The target is exodeoxyribonuclease III from Elapidae.

Target sequence: MGEEKKLLSININGLNSTIKRKRILSKLIKHNADITCLQETHIKKKDEKYLECPKLGKLFTTPADEEKKKGIAVYVKEDLKSELIWSDLEGRTLGLEIWINDIPILLVAIYAPNGDQKEFFKHLYRKLVELQKRNICIVGDFNSIADFQNDHSNAGKNKKGKRELPKICREMMKELNLTDIWRRLHPEKRQFTFYSNPDQTWTRIDMAWMSGEIANETKEVEIFSW

Starting minibinder sequence: QLSAMVIPLPPPGAEEFQARNRLLDLLEDEEDEEEDDDDDDDDEEGRDIRALRRLRRRLRRLRRRRDGGDDDRRRRRRRR

Modelled complex:
Amino acid sequence: MGEEKKLLSININGLNSTIKRKRILSKLIKHNADITCLQETHIKKKDEKYLECPKLGKLFTTPADEEKKKGIAVYVKEDLKSELIWSDLEGRTLGLEIWINDIPILLVAIYAPNGDQKEFFKHLYRKLVELQKRNICIVGDFNSIADFQNDHSNAGKNKKGKRELPKICREMMKELNLTDIWRRLHPEKRQFTFYSNPDQTWTRIDMAWMSGEIANETKEVEIFSW
Amino acid sequence: QLSAMVIPLPPPGAEEFQARNRLLDLLEDEEDEEEDDDDDDDDEEGRDIRALRRLRRRLRRLRRRRDGGDDDRRRRRRRR
Repeated sequence: MGEEKKLLSININGLNSTIKRKRILSKLIKHNADITCLQETHIKKKDEKYLECPKLGKLFTTPADEEKKKGIAVYVKEDLKSELIWSDLEGRTLGLEIWINDIPILLVAIYAPNGDQKEFFKHLYRKLVELQKRNICIVGDFNSIADFQNDHSNAGKNKKGKRELPKICREMMKELNLTDIWRRLHPEKRQFTFYSNPDQTWTRIDMAWMSGEIANETKEVEIFSW
Repeated sequence: QLSAMVIPLPPPGAEEFQARNRLLDLLEDEEDEEEDDDDDDDDEEGRDIRALRRLRRRLRRLRRRRDGGDDDRRRRRRRR
């Protein structure tokens, strides 16, 4: 049985508007992914009930802060066994174990800071080292580019606004045998996920990094306008 | 202007996948035994990277001893 599962990741930039939230959830239901990861929900812990959506499956969160910033939500369809491994409770990291064809995969949904990321990735690296999982997928908004040549546009005047993944993050990926699956499938393609008005540049900062064995079985990763 | 990613997660057969994982662990164990100090920068980030690599090697060695201890328990039943 080809039991390929579909993972959707999107930075939705806020769900506090009731009209926007209902539209987004309806669109997610229609998309019908097996696993749905949302970054920047802006939903505080006390308002978590507004994220509940049984048609999307079991809900896991790390809530927005008191200023209604950050927040991650992950929905997992009920036909997949899933377990919370950790939540940073700060809206930036959520780790789940999900079983696909009886193989456990550690799914780590992230919303990395848009400033200095060294401490964020140091803590993530340490967490992953301590968990000792072989099969890992890190997905979400990395807020930095991985391929300086291909992950940004040349249209902007101010190239200083572009940040590459810090060395500690790159070393984590190397040590844990993780690869940028979209880039692996598209070695030279220039397609972007974010436009910065201040920098007037396009970047690819939304990524998925997978263990090599999972990556070897992955056929197609799509970036599209939502 | 929101962008989304759709990522298929194909599962290989469980036994085949686990066998490949076991082989990769073995190959990494050999690399752990051979690895010396890297030419990392001596700034805070470089020190953090080295510390995390050493932690990983230590935790992997402890895991290997735990798994080998299961074998030792079986051998003790035979020998003693």

All structures and binding outcomes here are computed predictions, not laboratory measurements.

The first candidate, L9I+R63Y, is predicted to weaken binding. In the binder's strand, Leu9 rests against the target's Leu7 and Ile100. Isoleucine keeps the backbone hydrogen bond to target Lys5 but loses Leu7, perhaps because it branches closer to the backbone. Position 63, in the binder's second helix, only grazes target Gln132 with either side chain. The starting sequence remains the working design.

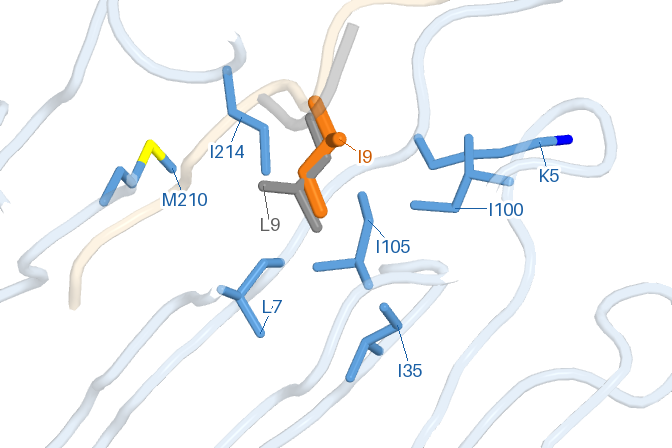
L9I beside target Lys5, Leu7 and Ile100, with the old side chain in gray, the new one in orange and target residues in blue. Dashes in these pictures mark polar contacts in a single prediction; some don't hold up in repeat predictions, and the text doesn't count them.

L2V+I49D is predicted to weaken binding sharply. In the working design, Leu2 lies against target Ile12 and Trp226, while Ile49, in the second helix, meets target Lys167, Ile168 and Glu171. The candidate cannot be placed reliably, so its contacts are unknown. An aspartate near Glu171 could be repelled, but the shorter side chain at position 2 may also matter.

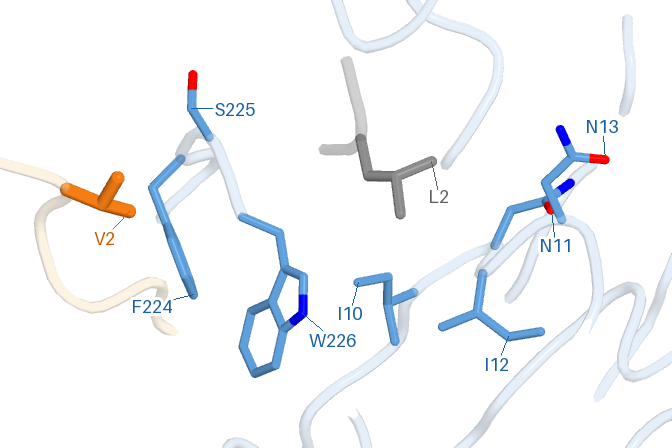
L2V laid onto the working design's pose, near target Ile10, Ile12 and Trp226.

With G13E+D25S, predicted binding weakens. Asp25, in the binder's first helix, forms a salt bridge with target Arg134, which the neutral serine hardly reaches. Glu13 finds no stable partner, and its loop neighbor Pro12 loses a backbone hydrogen bond to target Asn101. Either loss could account for the result.

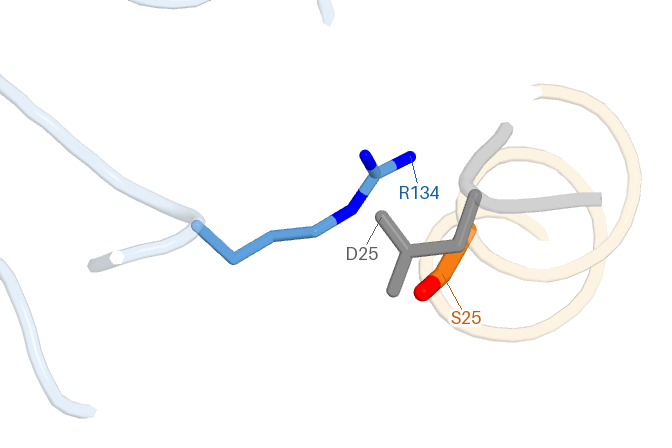
D25S and the target's Arg134.

E28W+E45K greatly weakens predicted binding. The binder's Glu28 normally pairs with target Arg134, and its Glu45 sits among target Lys118, Lys167 and Ile168, hydrogen bonding to the backbone of the latter two. No dependable arrangement emerges for the candidate. Both changes remove an acid from positively charged surroundings, which is a plausible cause.

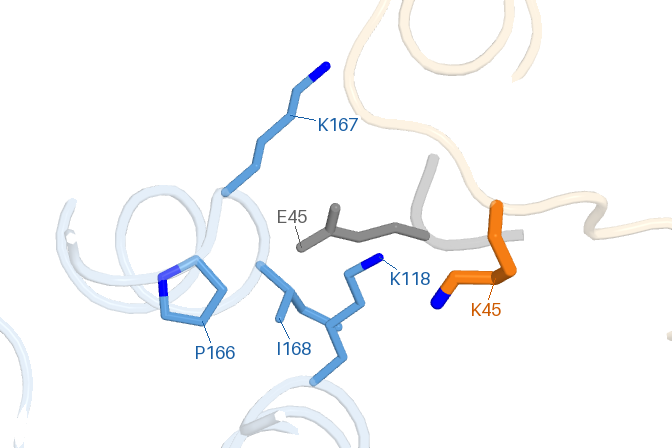
E45K superimposed on the working design's pose, with target Lys118, Lys167 and Ile168.

P11V+G13D is predicted to strengthen binding. In the loop after the binder's strand, Pro11 touches target Glu3, Glu4 and Asn101. Valine keeps these and adds Gly2 and Ile100, possibly because removing the proline ring lets the loop settle closer. Asp13, like the glycine before it, only brushes target Asn101. The contacts point toward valine, though neither change is tested alone. Both enter the working design.

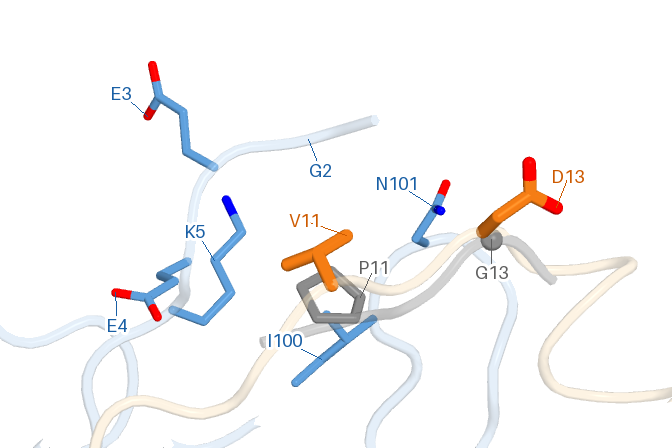
P11V and G13D near target Gly2, Glu3, Glu4, Ile100 and Asn101.

Against this new working design, R20E+L52V is predicted to weaken binding. Arg20, in the first helix, forms salt bridges with target Glu213 and Glu217. Glutamate gives up both and puts a negative charge beside Glu213. In the second helix, Val52 retains leucine's contacts with target Tyr125 and Arg126 and adds Val129, so the charge reversal looks the likelier problem.

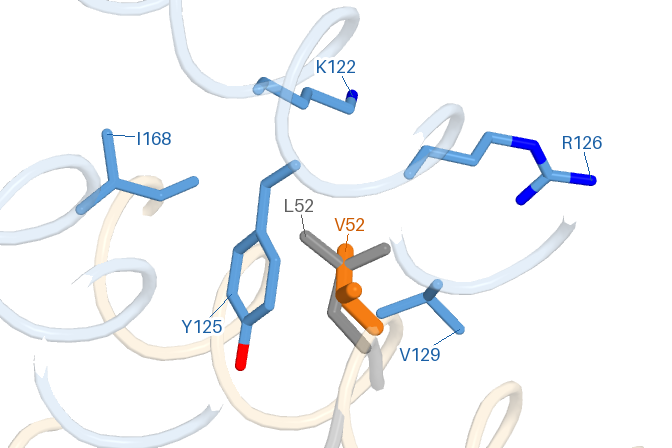
L52V among target Tyr125, Arg126 and Val129.

For A4L+F17V, the prediction is much weaker binding. The strand's Ala4 fits against target Ile10, Phe224 and Trp226, and leucine there gains Leu8 but loses Trp226. In the first helix, shrinking Phe17 to valine keeps target Ile103 and Glu213 but drops Asn135. The pair may add bulk where space is tight while removing it where it is useful.

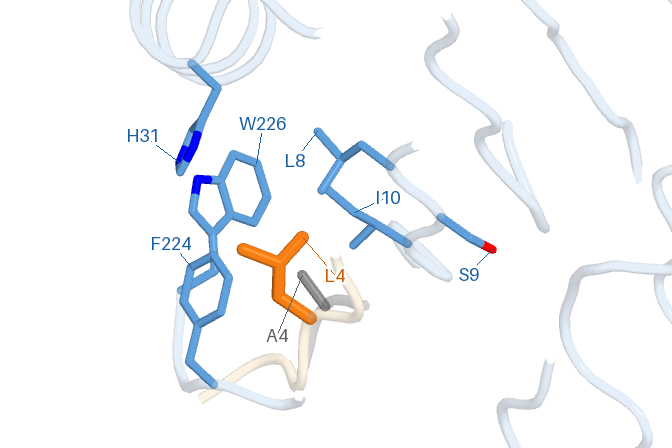
A4L with target Leu8, Ile10, Phe224 and Trp226.

A4R+R53L is predicted to weaken binding. Arg4 holds on only to target Ile10, losing Trp226 and the backbone hydrogen bond to Phe224, which suggests that a long, charged side chain disturbs the pairing of the strands. In the second helix, Leu53 touches target Glu175 but cannot replace the salt bridge that arginine makes with Glu171.

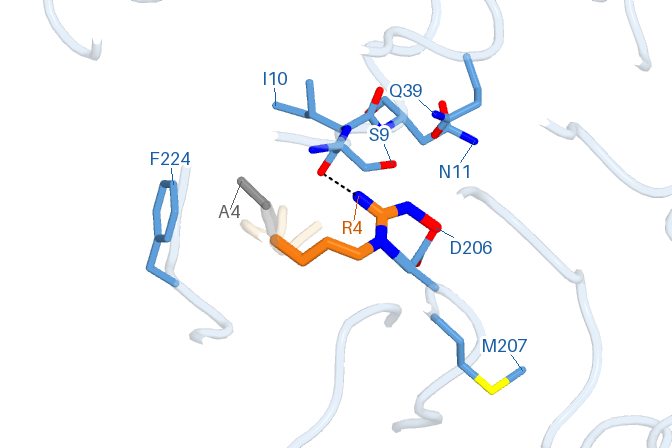
A4R near target Ser9, Ile10, Asp206 and Phe224.

P8N+L24R strengthens predicted binding. The strand's Pro8 leans on target Glu220 and Val221, but proline has no backbone NH to donate. Asparagine has one, and it makes a backbone hydrogen bond with Glu220, bonds to that residue a further way, and touches target Glu4. In the first helix, Arg24 turns leucine's simple contact with target Glu213 into a salt bridge. Better strand pairing and better charge matching may both contribute, and the working design takes both changes.

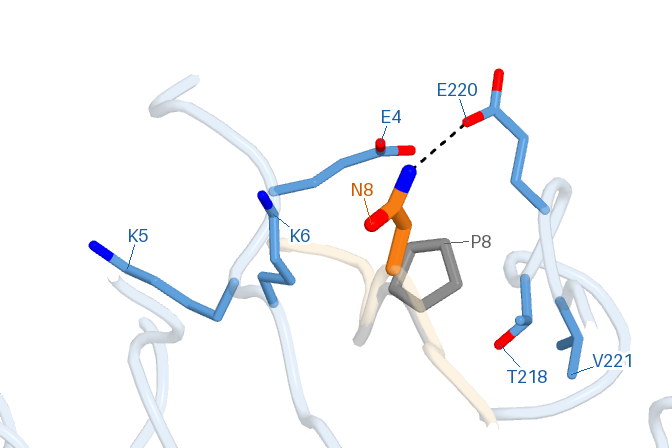
P8N beside target Glu4, Glu220 and Val221.

E45K+L52I is predicted to weaken binding relative to that updated design. The binder's Lys45 loses glutamate's hydrogen bonds to the backbone of target Lys167 and Ile168, and sits near the like charge of target Lys118. Ile52 keeps target Tyr125 and Arg126 and adds Val129, so the cost probably lies at position 45.

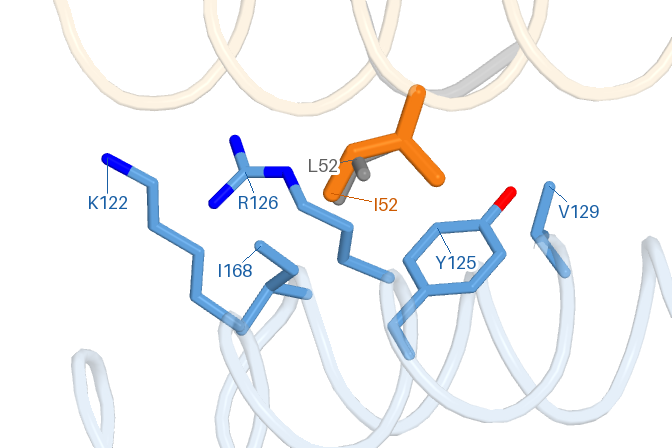
L52I with target Tyr125, Arg126 and Val129.

E28K+I49V leaves predicted binding about the same. The binder's residue 28 switches partners, trading a salt bridge with target Arg134 for a salt bridge and a backbone-directed hydrogen bond with target Glu175. Val49 stays against target Ile168 and Glu171 but no longer reaches Lys167. Gains and losses seem to cancel, and the working design stays as it is.

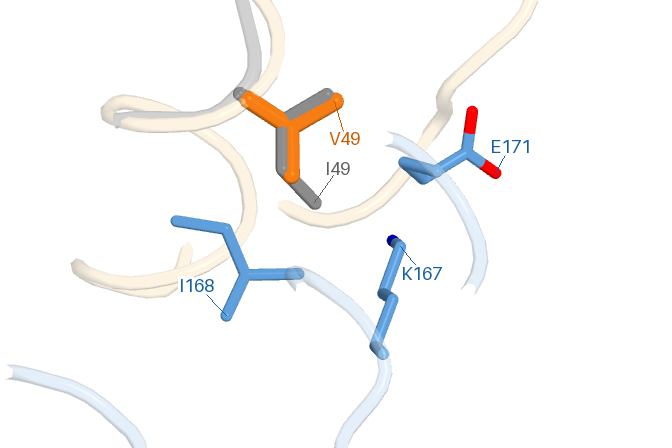
I49V against target Lys167, Ile168 and Glu171.

Binding is predicted to weaken greatly with E45K+I49R. Lys45 again gives up its hydrogen bonds to the target backbone and approaches target Lys118. Arg49 touches target Ile168 and Glu171, but forms no salt bridge and loses Lys167. Extra positive charge probably suits this lysine-bearing patch poorly. Farther away, the binder's Glu28 also parts from target Arg134.

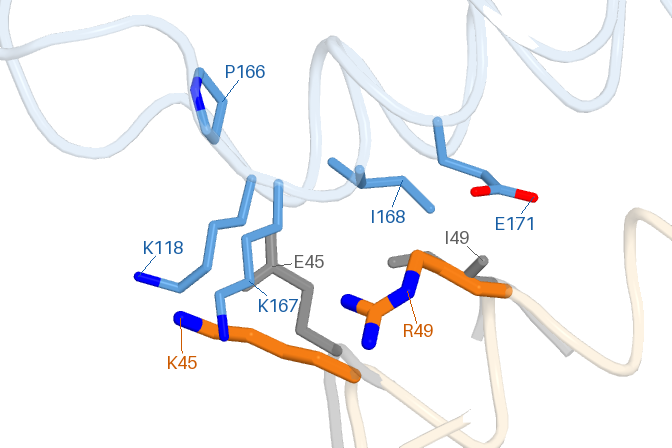
I49R and E45K near target Lys118, Lys167, Ile168 and Glu171.

L9F+A14G is predicted to weaken binding. Phe9 preserves all of leucine's contacts and extends to target Cys137 and Met210, so its contacts alone do not explain the result. The ring may crowd the site. Alternatively, glycine may be responsible: it largely gives up the contact between the binder's Ala14 and target Ile103, and its flexibility tends to destabilize helices.

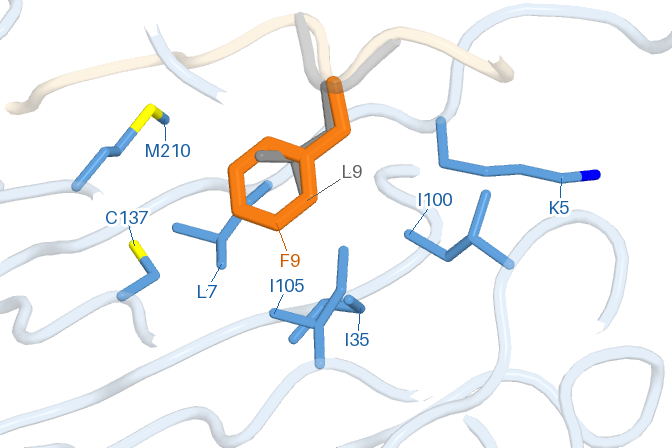
L9F among target Leu7, Ile100, Cys137 and Met210.

S3L+F17A brings a large predicted weakening of binding. In the strand, Leu3 keeps serine's contact with target Thr193 and adds Ser225. The working design's Phe17 spans target Ile103, Asn135, Glu213 and Ile214, whereas alanine holds none of them steadily. The binder's Asn21 and Glu28 also lose their bonds to target Asn135 and Arg134, respectively. This suggests that the aromatic ring helps seat the whole first helix.

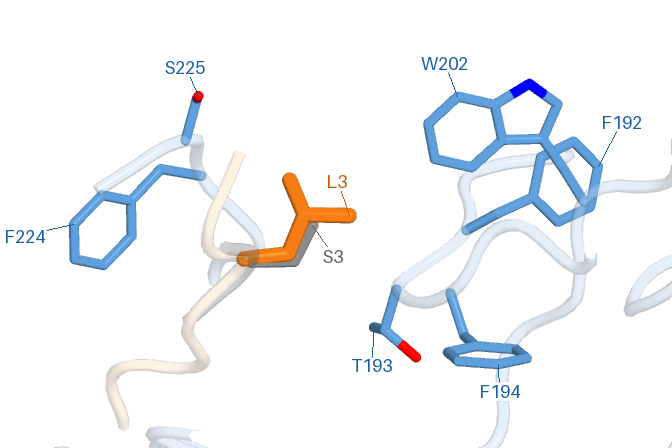
S3L beside target Thr193, Phe224 and Ser225.

With D48M+R56A, binding is predicted to weaken. Both changes remove salt bridges from the second helix. Met48 touches target Lys122 and Ile168 and avoids the like charge of Glu119, but cannot pair with Lys122 as aspartate does. Ala56 still meets target Val129 and Glu175, yet loses arginine's charge pairing with Glu175 and its reach to Leu176. A new bridge from the binder's Arg60 to target Glu175 apparently does not compensate.

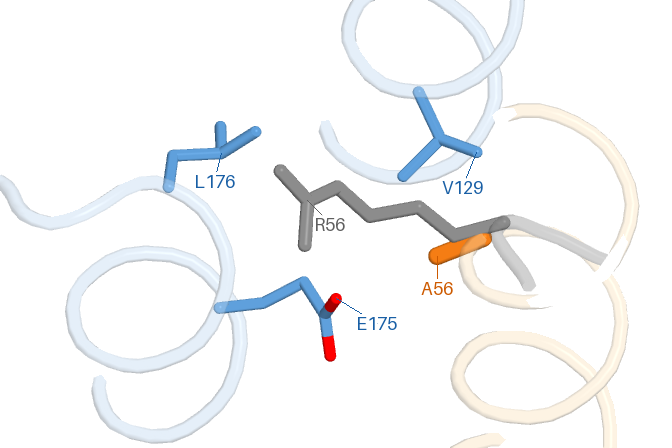
R56A with target Val129, Glu175 and Leu176.

E45K+R63I is predicted to weaken binding severely. Lys45 keeps only target Lys118, losing Lys167 and Ile168 along with their hydrogen bonds. Ile63 settles against target Gln132, which arginine only skims, and the binder's Glu28 loses its bridge to target Arg134. Every candidate containing E45K fares worse, which implicates that change, although the contacts do not fully explain why the size of the drop varies.

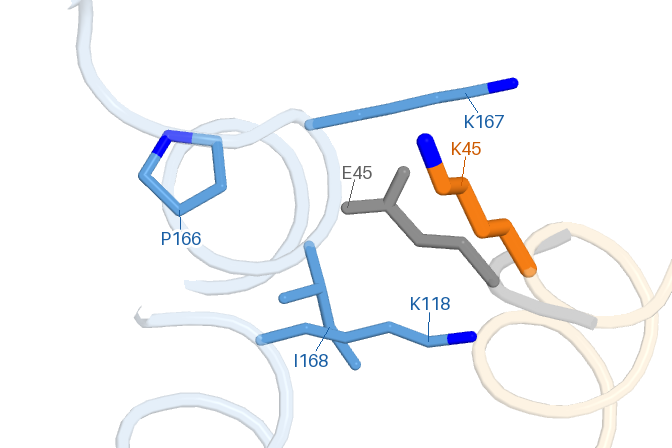
E45K beside target Lys118, Pro166, Lys167 and Ile168.

The best design overall carries P8N+P11V+G13D+L24R and is predicted to bind far more strongly than the starting design, with a confidently modelled interface.

Final sequence: QLSAMVINLPVPDAEEFQARNRLRDLLEDEEDEEEDDDDDDDDEEGRDIRALRRLRRRLRRLRRRRDGGDDDRRRRRRRR

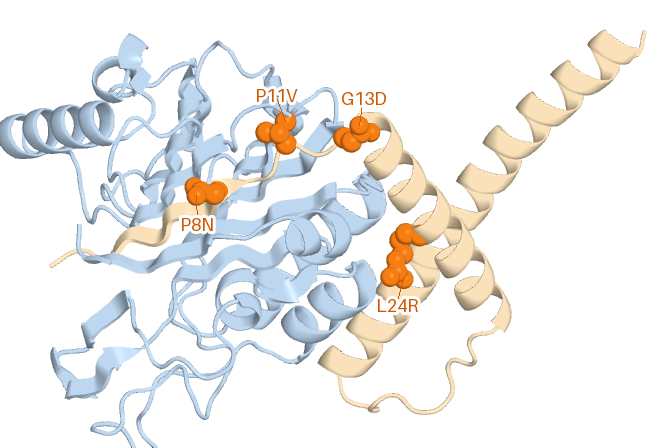
The whole final complex, with the target in pale blue, the binder in pale orange and the side chains that differ from the start as orange spheres.

For this target, the predictions favor a binder whose residues 2 to 9 pair backbone to backbone with the target, supported by a loop and two helices. Since the changes come in pairs, preferences at single positions are inferences. Along the binder's strand and loops, the favored pattern is leucine at 2 and 9, a small residue at 4, a backbone hydrogen bond donor such as asparagine at 8, and valine at 11 alongside aspartate at 13.

In the first helix, the predictions favor a large aromatic residue at 17, arginines at 20 and 24 facing target Glu217 and Glu213, and an acid at 25 facing target Arg134. Position 28 appears to accept either charge if it finds a partner. In the second helix, they favor glutamate at 45, an acid at 48 for target Lys122, isoleucine or valine at 49, leucine at 52, and arginines at 53 and 56 for target Glu171 and Glu175. They argue against bulk at binder position 4, a smaller side chain at 17, negative charge at 20, positive charge at 45 and either charge at 49.